Side-chain changes in a minibinder against an ABC transporter permease

The site on this ABC transporter permease from Gammaproteobacteria combines exposed hydrophobic side chains on β-strands with glycine-containing loops whose backbone can form hydrogen bonds. A 63-residue minibinder has to cover the former while leaving no buried polar group unpaired. All structures and outcomes here are computational, with a predicted interface score, rather than an experiment, deciding each comparison.

Target sequence: LGMVPHATISAAQPLDDWQTVANAALRHREVVGAAPFAGLQGMLSYKGNMLPVLVNGIDPQEERKVSIVGEHIVQGSLDDLKPGEFGIVLGEITARRFHVNVGDKLTLIVPEATSAPGGITPRMQRFTIVALFRGGAELDNSLALIDIADAGQLLRLQPGQVPSVRLELKDLYQSPQVAAKVVKELGQG

Starting binder sequence: DYSNLLYQRGDDRVYWNYPGRFLLVINDGARVERFDSHDELKAFAKRDPEARAVRRAMMRALD

In silico complex, binder last:
């Protein structure tokens, strides 16, 4: 459950000021944490192998408010994720399947429908492994983490924009109601 | 659905979707092959020269 967001607040357009959204959400008793968040579906590629991956773009300083991933790091540190450096945190099992370790580089491929002449438009970026986590009941080993700014670059967002805010809630059954209340309070449309 | 174009060269295309399924379209659609994973595609490519050529070109481009 800790690996699946309790609730996510997003809009049709990227958020310019995630902190205002997070602060509004935190006014609700049901919300115990809030952090900026980007979710991507992609593929990792290394030396003749490819595996699907769920990628979370996160802020290392804020992530512990909404996730336990930092408690499961077994090598390296989340703090080694830095804007513009394209570091990636992988599960131990994913790293083992590729025969890679911290310091190695691999390619993340994400969907992109670009109207460019020539037709081929997948977005590909080389990432350096900066940390490994141990998966289990609370963390899916197919999860990967990258810096939220690097996720924004892959999503073609402007600097400082994020797609969403992830919330940690006391009660999972209230996720839709809490998100709706926050959106209404902000007056966003 | 196989909406994500991963690779294209001439009349050959490779599409993928999450959770990692592949569609090979060879000779502009004359052959269409589906795989539930890259491992299945790799295994098929060992015994099919057209798929092998497409996969090798794709992996080189991604490397």
């Amino acid at each position: 459950l800790g690996m699946v967001p309790h609730a996510t607040i997003s809009a049709a357009q990227p958020l310019d000021d995630w902190q205002t959204v997070a602060n509004a959400a935190l006014r609700h008793r049901e919300v115990v944490g809030a952090a900026p968040f980007a979710g991507l579906q992609g593929m990792l590629s290394y030396k003749g192998n490819m595996l699907p991956v769920l990628v979370n773009g996160i802020d290392p300083q804020e992530e512990r408010k909404v996730s336990i991933v930092g408690e499961h790091i077994v090598q390296g540190s989340l703090d080694d994720l830095k804007p513009g450096e394209f570091g990636i945190v992988l599960g131990e099992i994913t790293a083992r399947r590729f025969h890679v370790n911290v310091g190695d580089k691999l390619t993340l491929i994400v969907p992109e429908a670009t109207s460019a002449p020539g037709g081929i438009t997948p977005r590909m970026q080389r990432f350096t492994i900066v940390a490994l986590f141990r998966g289990g009941a609370e963390l899916d080993n197919s999860l990967a983490l990258i810096d939220i700014a690097d996720a924004g670059q892959l999503l073609r967002l402007q600097p400082g924009q994020v797609p969403s805010v992830r919330l940690e809630l006391k009660d999972l059954y209230q996720s839709p109601q809490v998100a709706a209340k926050v959106v209404k309070e902000l007056g966003q449309g | 659905d196989y909406s994500n174009l991963l690779y294209q060269r001439g009349d050959d295309r490779v599409y993928w979707n999450y959770p990692g399924r592949f569609l090979l379209v060879i000779n502009d659609g004359a052959r269409v092959e589906r795989f539930d994973s890259h491992d299945e595609l790799k295994a098929f490519a060992k015994r099919d020269p057209e798929a092998r050529a497409v996969r090798r070109a794709m992996m080189r481009a991604l490397d």

Each mutant is built from the best design so far and compared with it. Mutated residues are always the binder's.

The first mutant has isoleucine in place of Leu62, a second-helix residue lying against target Met50, Ile109 and Met124. The result is a large predicted loss, with no reliable binding pose. Isoleucine branches closer to the backbone than leucine, which may fit poorly in these surroundings.

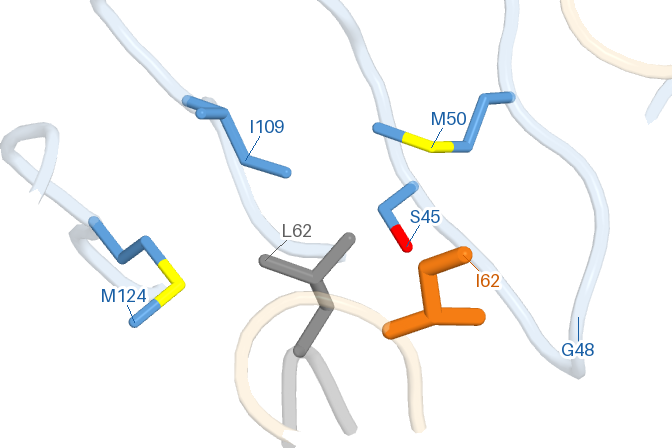
Isoleucine (new side chain, orange) in place of Leu62 (old, gray), near target Met50, Ile109 and Met124 (blue). Throughout, dashed lines are the polar contacts of just the one model drawn; the text counts only contacts that most of the models share.

Next, isoleucine takes the place of Tyr18, a loop residue touching target Gln41, Pro52, Val53 and Leu54. Predicted affinity is much lower, and the binder cannot be placed with confidence. A branched side chain may be awkward for this loop.

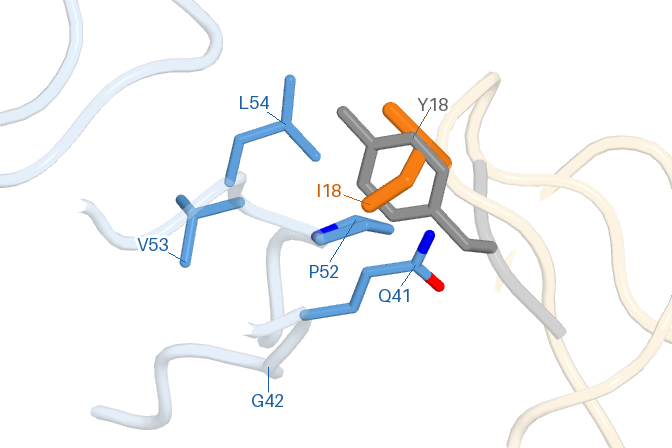
Isoleucine in place of Tyr18, with target Gln41, Pro52, Val53 and Leu54.

Isoleucine in place of Leu5 alters a loop residue resting against target Ile120. The score is essentially unchanged. Ile5 keeps that contact, so either hydrophobic shape seems to serve, and leucine stays.

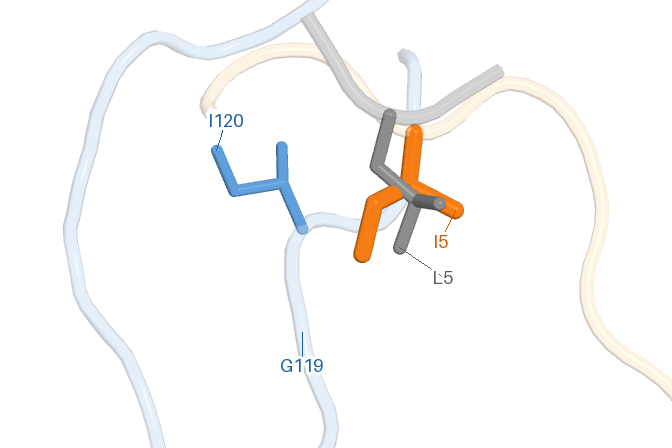
Isoleucine in place of Leu5, with target Gly119 and Ile120.

A double mutant combines tryptophan in place of His38 with isoleucine in place of Leu62. His38, in the first helix, touches target Asn49 and Met50 and hydrogen-bonds to the Met50 backbone, while Leu62 meets target Met50, Ile109 and Met124. Predicted affinity is about level, and the pair is not kept. Trp38 covers the same residues but bonds to the backbone of target Gly48, and Ile62 retains leucine's partners. Binder Trp16 and Tyr18 gain contacts, whereas binder Phe22 and Met58 leave target Met50 and binder Arg55 loses its bond to Gly48. Tryptophan apparently offsets the cost of Ile62, perhaps through this rearrangement.

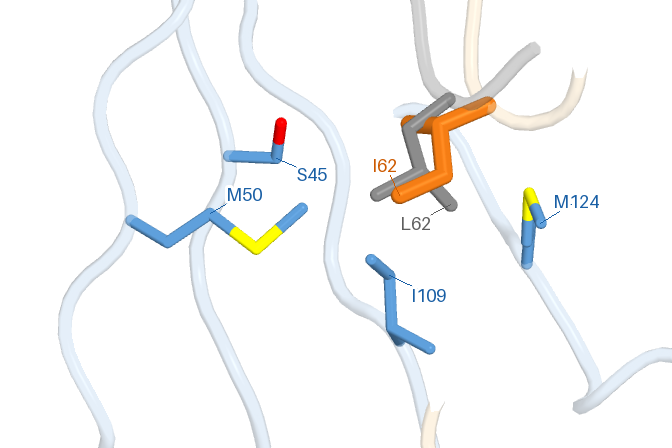
Isoleucine in place of Leu62 in the double mutant, with target Met50, Ile109 and Met124.

Proline in place of Tyr18 removes the ring that meets target Gln41 and Pro52 through Leu54. This is a predicted gain, and Pro18 is carried forward. The pose shifts: Pro18 touches target Pro111, binder Trp16 reaches target Ile109, and binder Leu5 forms a backbone-to-backbone hydrogen bond with target Ile120. Proline restricts the backbone and may hold the loop in a shape that favors this placement.

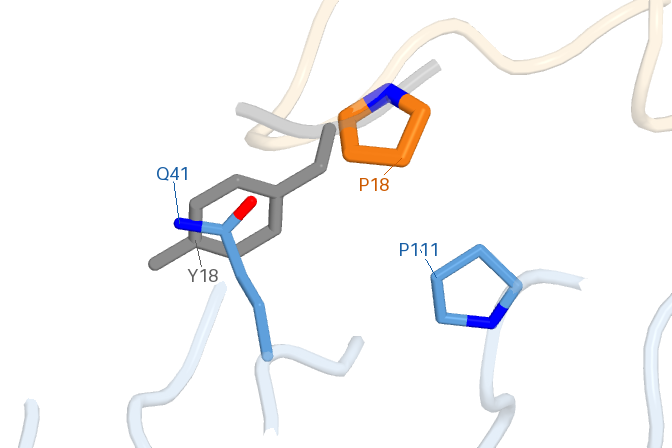
Proline in place of Tyr18, with target Gln41 and Pro111 and the old binder superimposed on the new pose.

On that background, tryptophan in place of His38 is tested alone, at the contact with target Asn49 and Met50. It is predicted to destabilize the complex severely, and no dependable pose emerges. The larger ring may need room that it had in the earlier design with Tyr18 and Ile62.

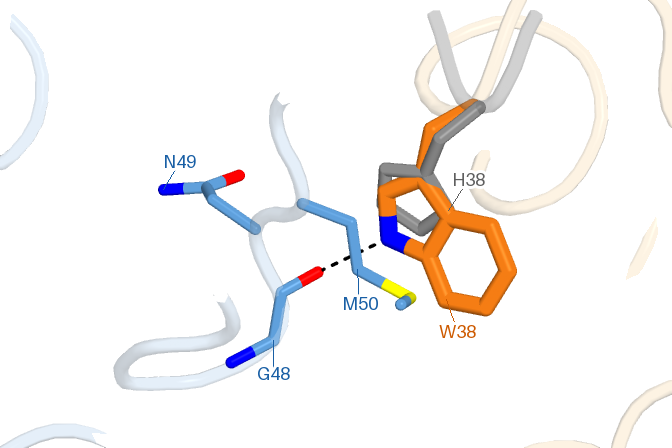
Tryptophan in place of His38, with target Gly48, Asn49 and Met50.

Isoleucine in place of Gln8 changes a first-strand residue with no consistent target contact. The two designs are comparable by the score, so glutamine remains. Ile8 also stays clear of the target, which probably explains the indifference, although binder Tyr15 now touches target Gly118.

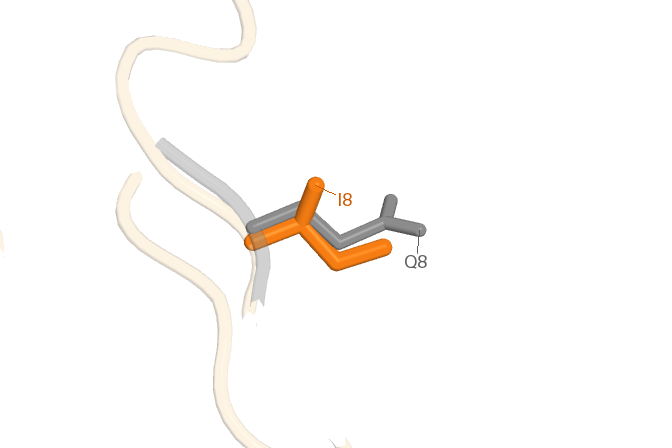
Isoleucine in place of Gln8, with no target residue close enough to draw.

Phenylalanine in place of Leu62 brings an aromatic ring to the contact with target Met50, Ile109 and Met124. The mutant is far inferior by the score and has no trustworthy pose. The rigid ring is plausibly too bulky for this patch.

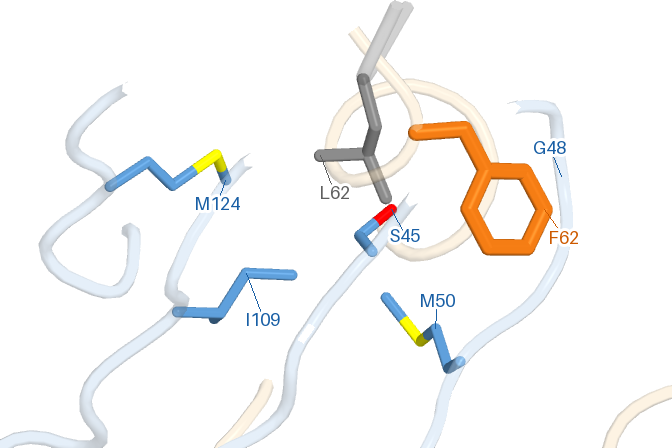
Phenylalanine in place of Leu62, with target Met50, Ile109 and Met124.

Another mutant has phenylalanine in place of Leu5 and methionine in place of Asp63. These loop residues hydrogen-bond through their backbones to target Ile120 and Arg126, respectively. Predicted affinity falls sharply, and the binder's placement is uncertain. Crowding at position 5 or removal of the charge at 63 could be responsible, but the two cannot be separated.

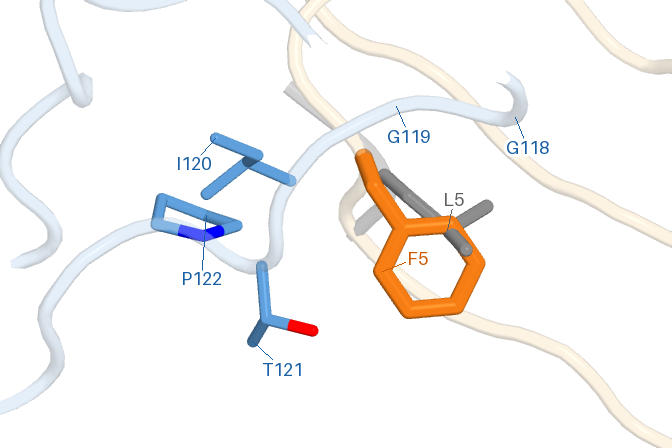
Phenylalanine in place of Leu5, superimposed on the earlier pose, with target Gly118 through Pro122.

Isoleucine in place of Leu62 is now tested with Pro18 present, again at the contact with target Met50, Ile109 and Met124. A large predicted loss follows, without a reliable pose. The altered loop alone evidently does not accommodate the branched residue.

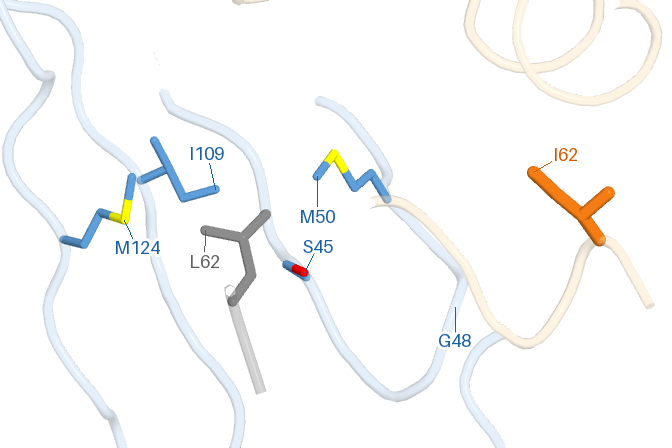
Isoleucine in place of Leu62, superimposed on the earlier pose, with target Met50, Ile109 and Met124.

Alanine in place of Pro19 changes a loop residue that only grazes target Gln41, Gly42, Met43 and Pro52. Predicted affinity is far lower, and no pose is well supported. With so little contact to lose, the proline's likely role is to shape the loop following binder Trp16.

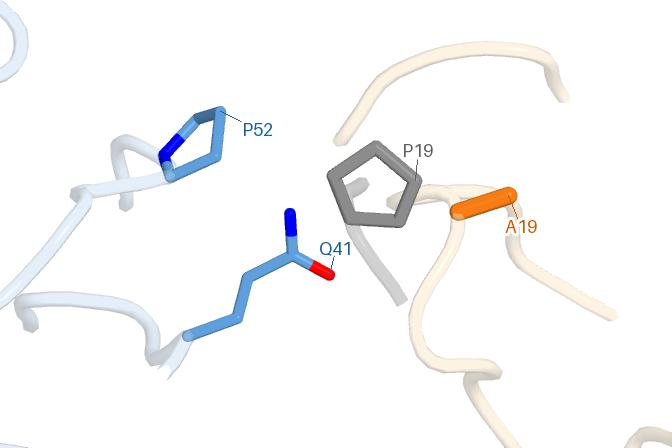
Alanine in place of Pro19, superimposed on the earlier pose, with target Gln41 and Pro52.

Glutamate in place of Ala61 adds a charge to the second helix, at a position lacking any persistent target contact. The mutation is predicted to destabilize the complex greatly, leaving the pose unresolved. The contacts do not explain this.

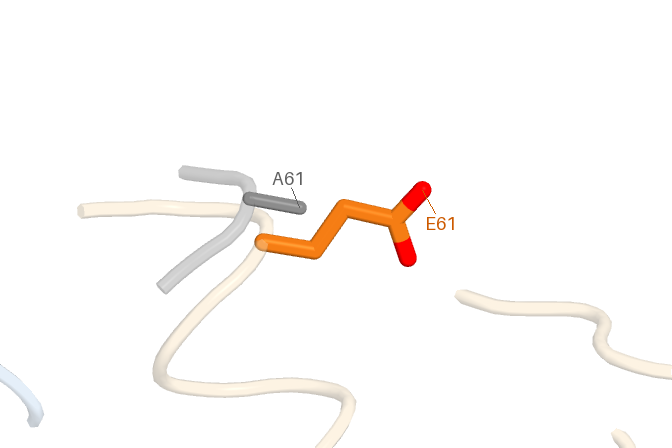
Glutamate in place of Ala61, with no target residue close enough to draw.

Valine in place of Pro18 replaces the ring that touches target Pro111. By the score, this mutant is markedly inferior. The pose moves, Val18 meets target Gln41, and binder Leu5 still touches target Ile120 but loses the backbone bond to it. Together with the isoleucine result, this suggests that position 18 disfavors β-branching and benefits from proline's backbone constraint.

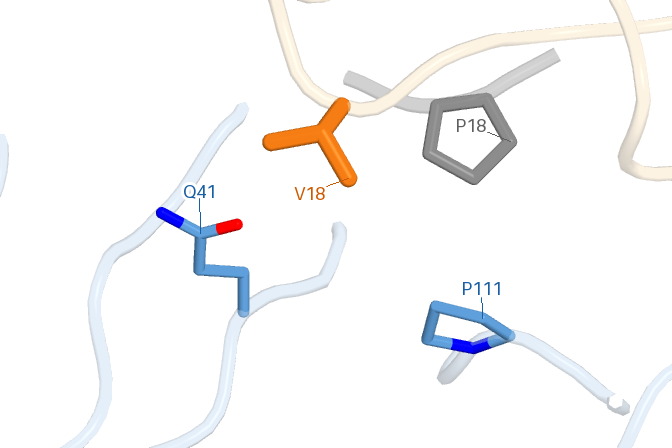
Valine in place of Pro18, with target Gln41 and Pro111.

Phenylalanine in place of Leu41 enlarges a first-helix residue that makes no regular contact with the target. Predicted affinity is higher, and Phe41 joins the best design so far. It too stays off the target, so the contacts offer no explanation; better packing within the binder is one possibility.

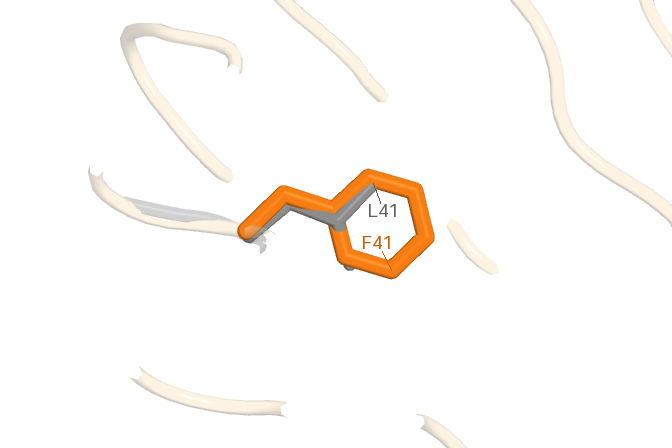
Phenylalanine in place of Leu41, with no target residue close enough to draw.

Glutamate in place of Ala61 is then paired with isoleucine in place of Leu62. Ala61 has no lasting target contact, while Leu62 touches target Met50, Ile109 and Met124 and bonds through its backbone to target Thr107. The pair is predicted to stabilize the complex, and both mutations are kept. Glu61 remains off the target, Ile62 lies against Thr107, Ile109 and Met124, and binder Leu5 gains a backbone hydrogen bond to target Thr121. Each mutation alone was a large predicted loss before Phe41 was present, so the gain may depend on their pairing, on Phe41, or on both.

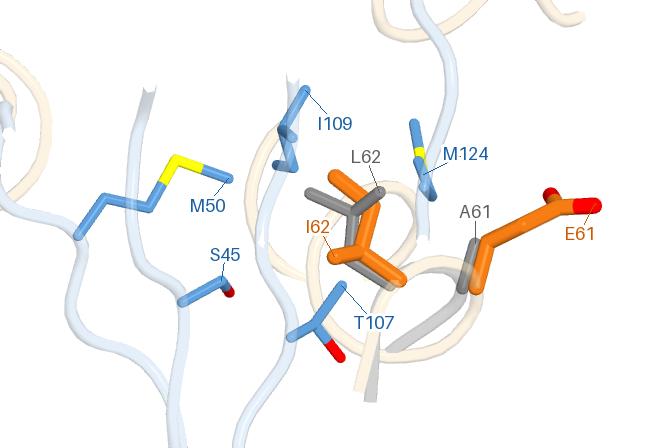
Glutamate in place of Ala61 and isoleucine in place of Leu62, with target Thr107, Ile109 and Met124.

Isoleucine in place of Asn4 comes with glutamine in place of Lys42. Asn4, in a loop, brushes target Pro111, Ile120 and Pro122, and Lys42, in the first helix, hydrogen-bonds to target Asn49. The outcome is a predicted loss, and neither is kept. Ile4 fits more closely against those residues and target Thr121, and binder Tyr2 reaches Ile120, but Gln42 only skims target Gly48 and Asn49. Binder Ser3 and Leu5 lose their backbone bonds to Ile120 and Thr121, respectively. Added hydrophobic contact seemingly fails to repay the lost hydrogen bonds, though neither mutation is isolated.

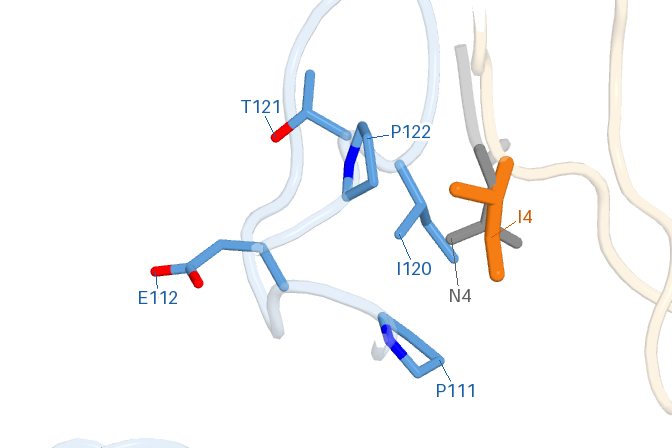
Isoleucine in place of Asn4, with target Pro111, Ile120, Thr121 and Pro122.

The best design overall carries Pro18, Phe41, Glu61 and Ile62. It is far superior to the starting design by the score, and its interface is predicted with confidence.

Final binder sequence: DYSNLLYQRGDDRVYWNPPGRFLLVINDGARVERFDSHDEFKAFAKRDPEARAVRRAMMREID

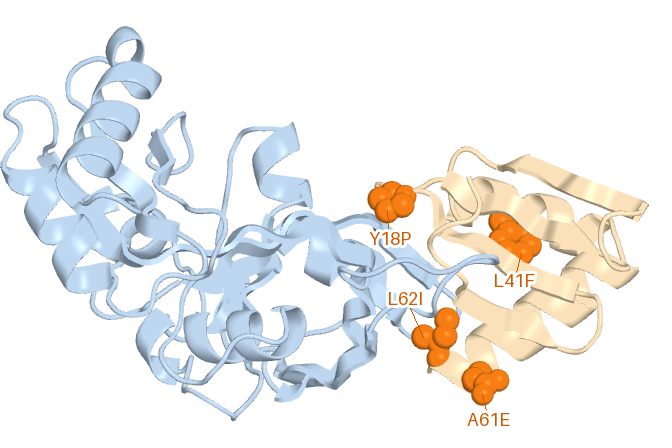
The final complex, with the target pale blue, the binder pale orange and the changed side chains as orange spheres.

The predictions favor hydrophobic cover for the target's strands. Binder Leu6, Phe22, His38, Met58 and Met59 surround target Met50, binder Trp16 spans target Met43, Ile109 and Pro111, and an aliphatic residue at binder position 62 meets target Ile109 and Met124. Around this core, the backbone of binder Tyr2, Ser3 and Leu5 hydrogen-bonds to target Gly119 through Thr121. Polar binder side chains complete the interface: His38 bonds to the backbone of target Met50, Lys42 to Asn49, Arg55 to the Gly48 backbone and Asp63 to Ser45, while Asp39 forms a salt bridge with target Arg97.

The predictions also favor prolines at binder positions 18 and 19, and phenylalanine at 41. They disfavor β-branched residues at 18, phenylalanine at 62 and changes that cost backbone bonds to the target's Ile120 loop. Tryptophan at 38, glutamate at 61 and isoleucine at 62 are each unfavorable when introduced alone, so they need to be judged together with the rest of the binder.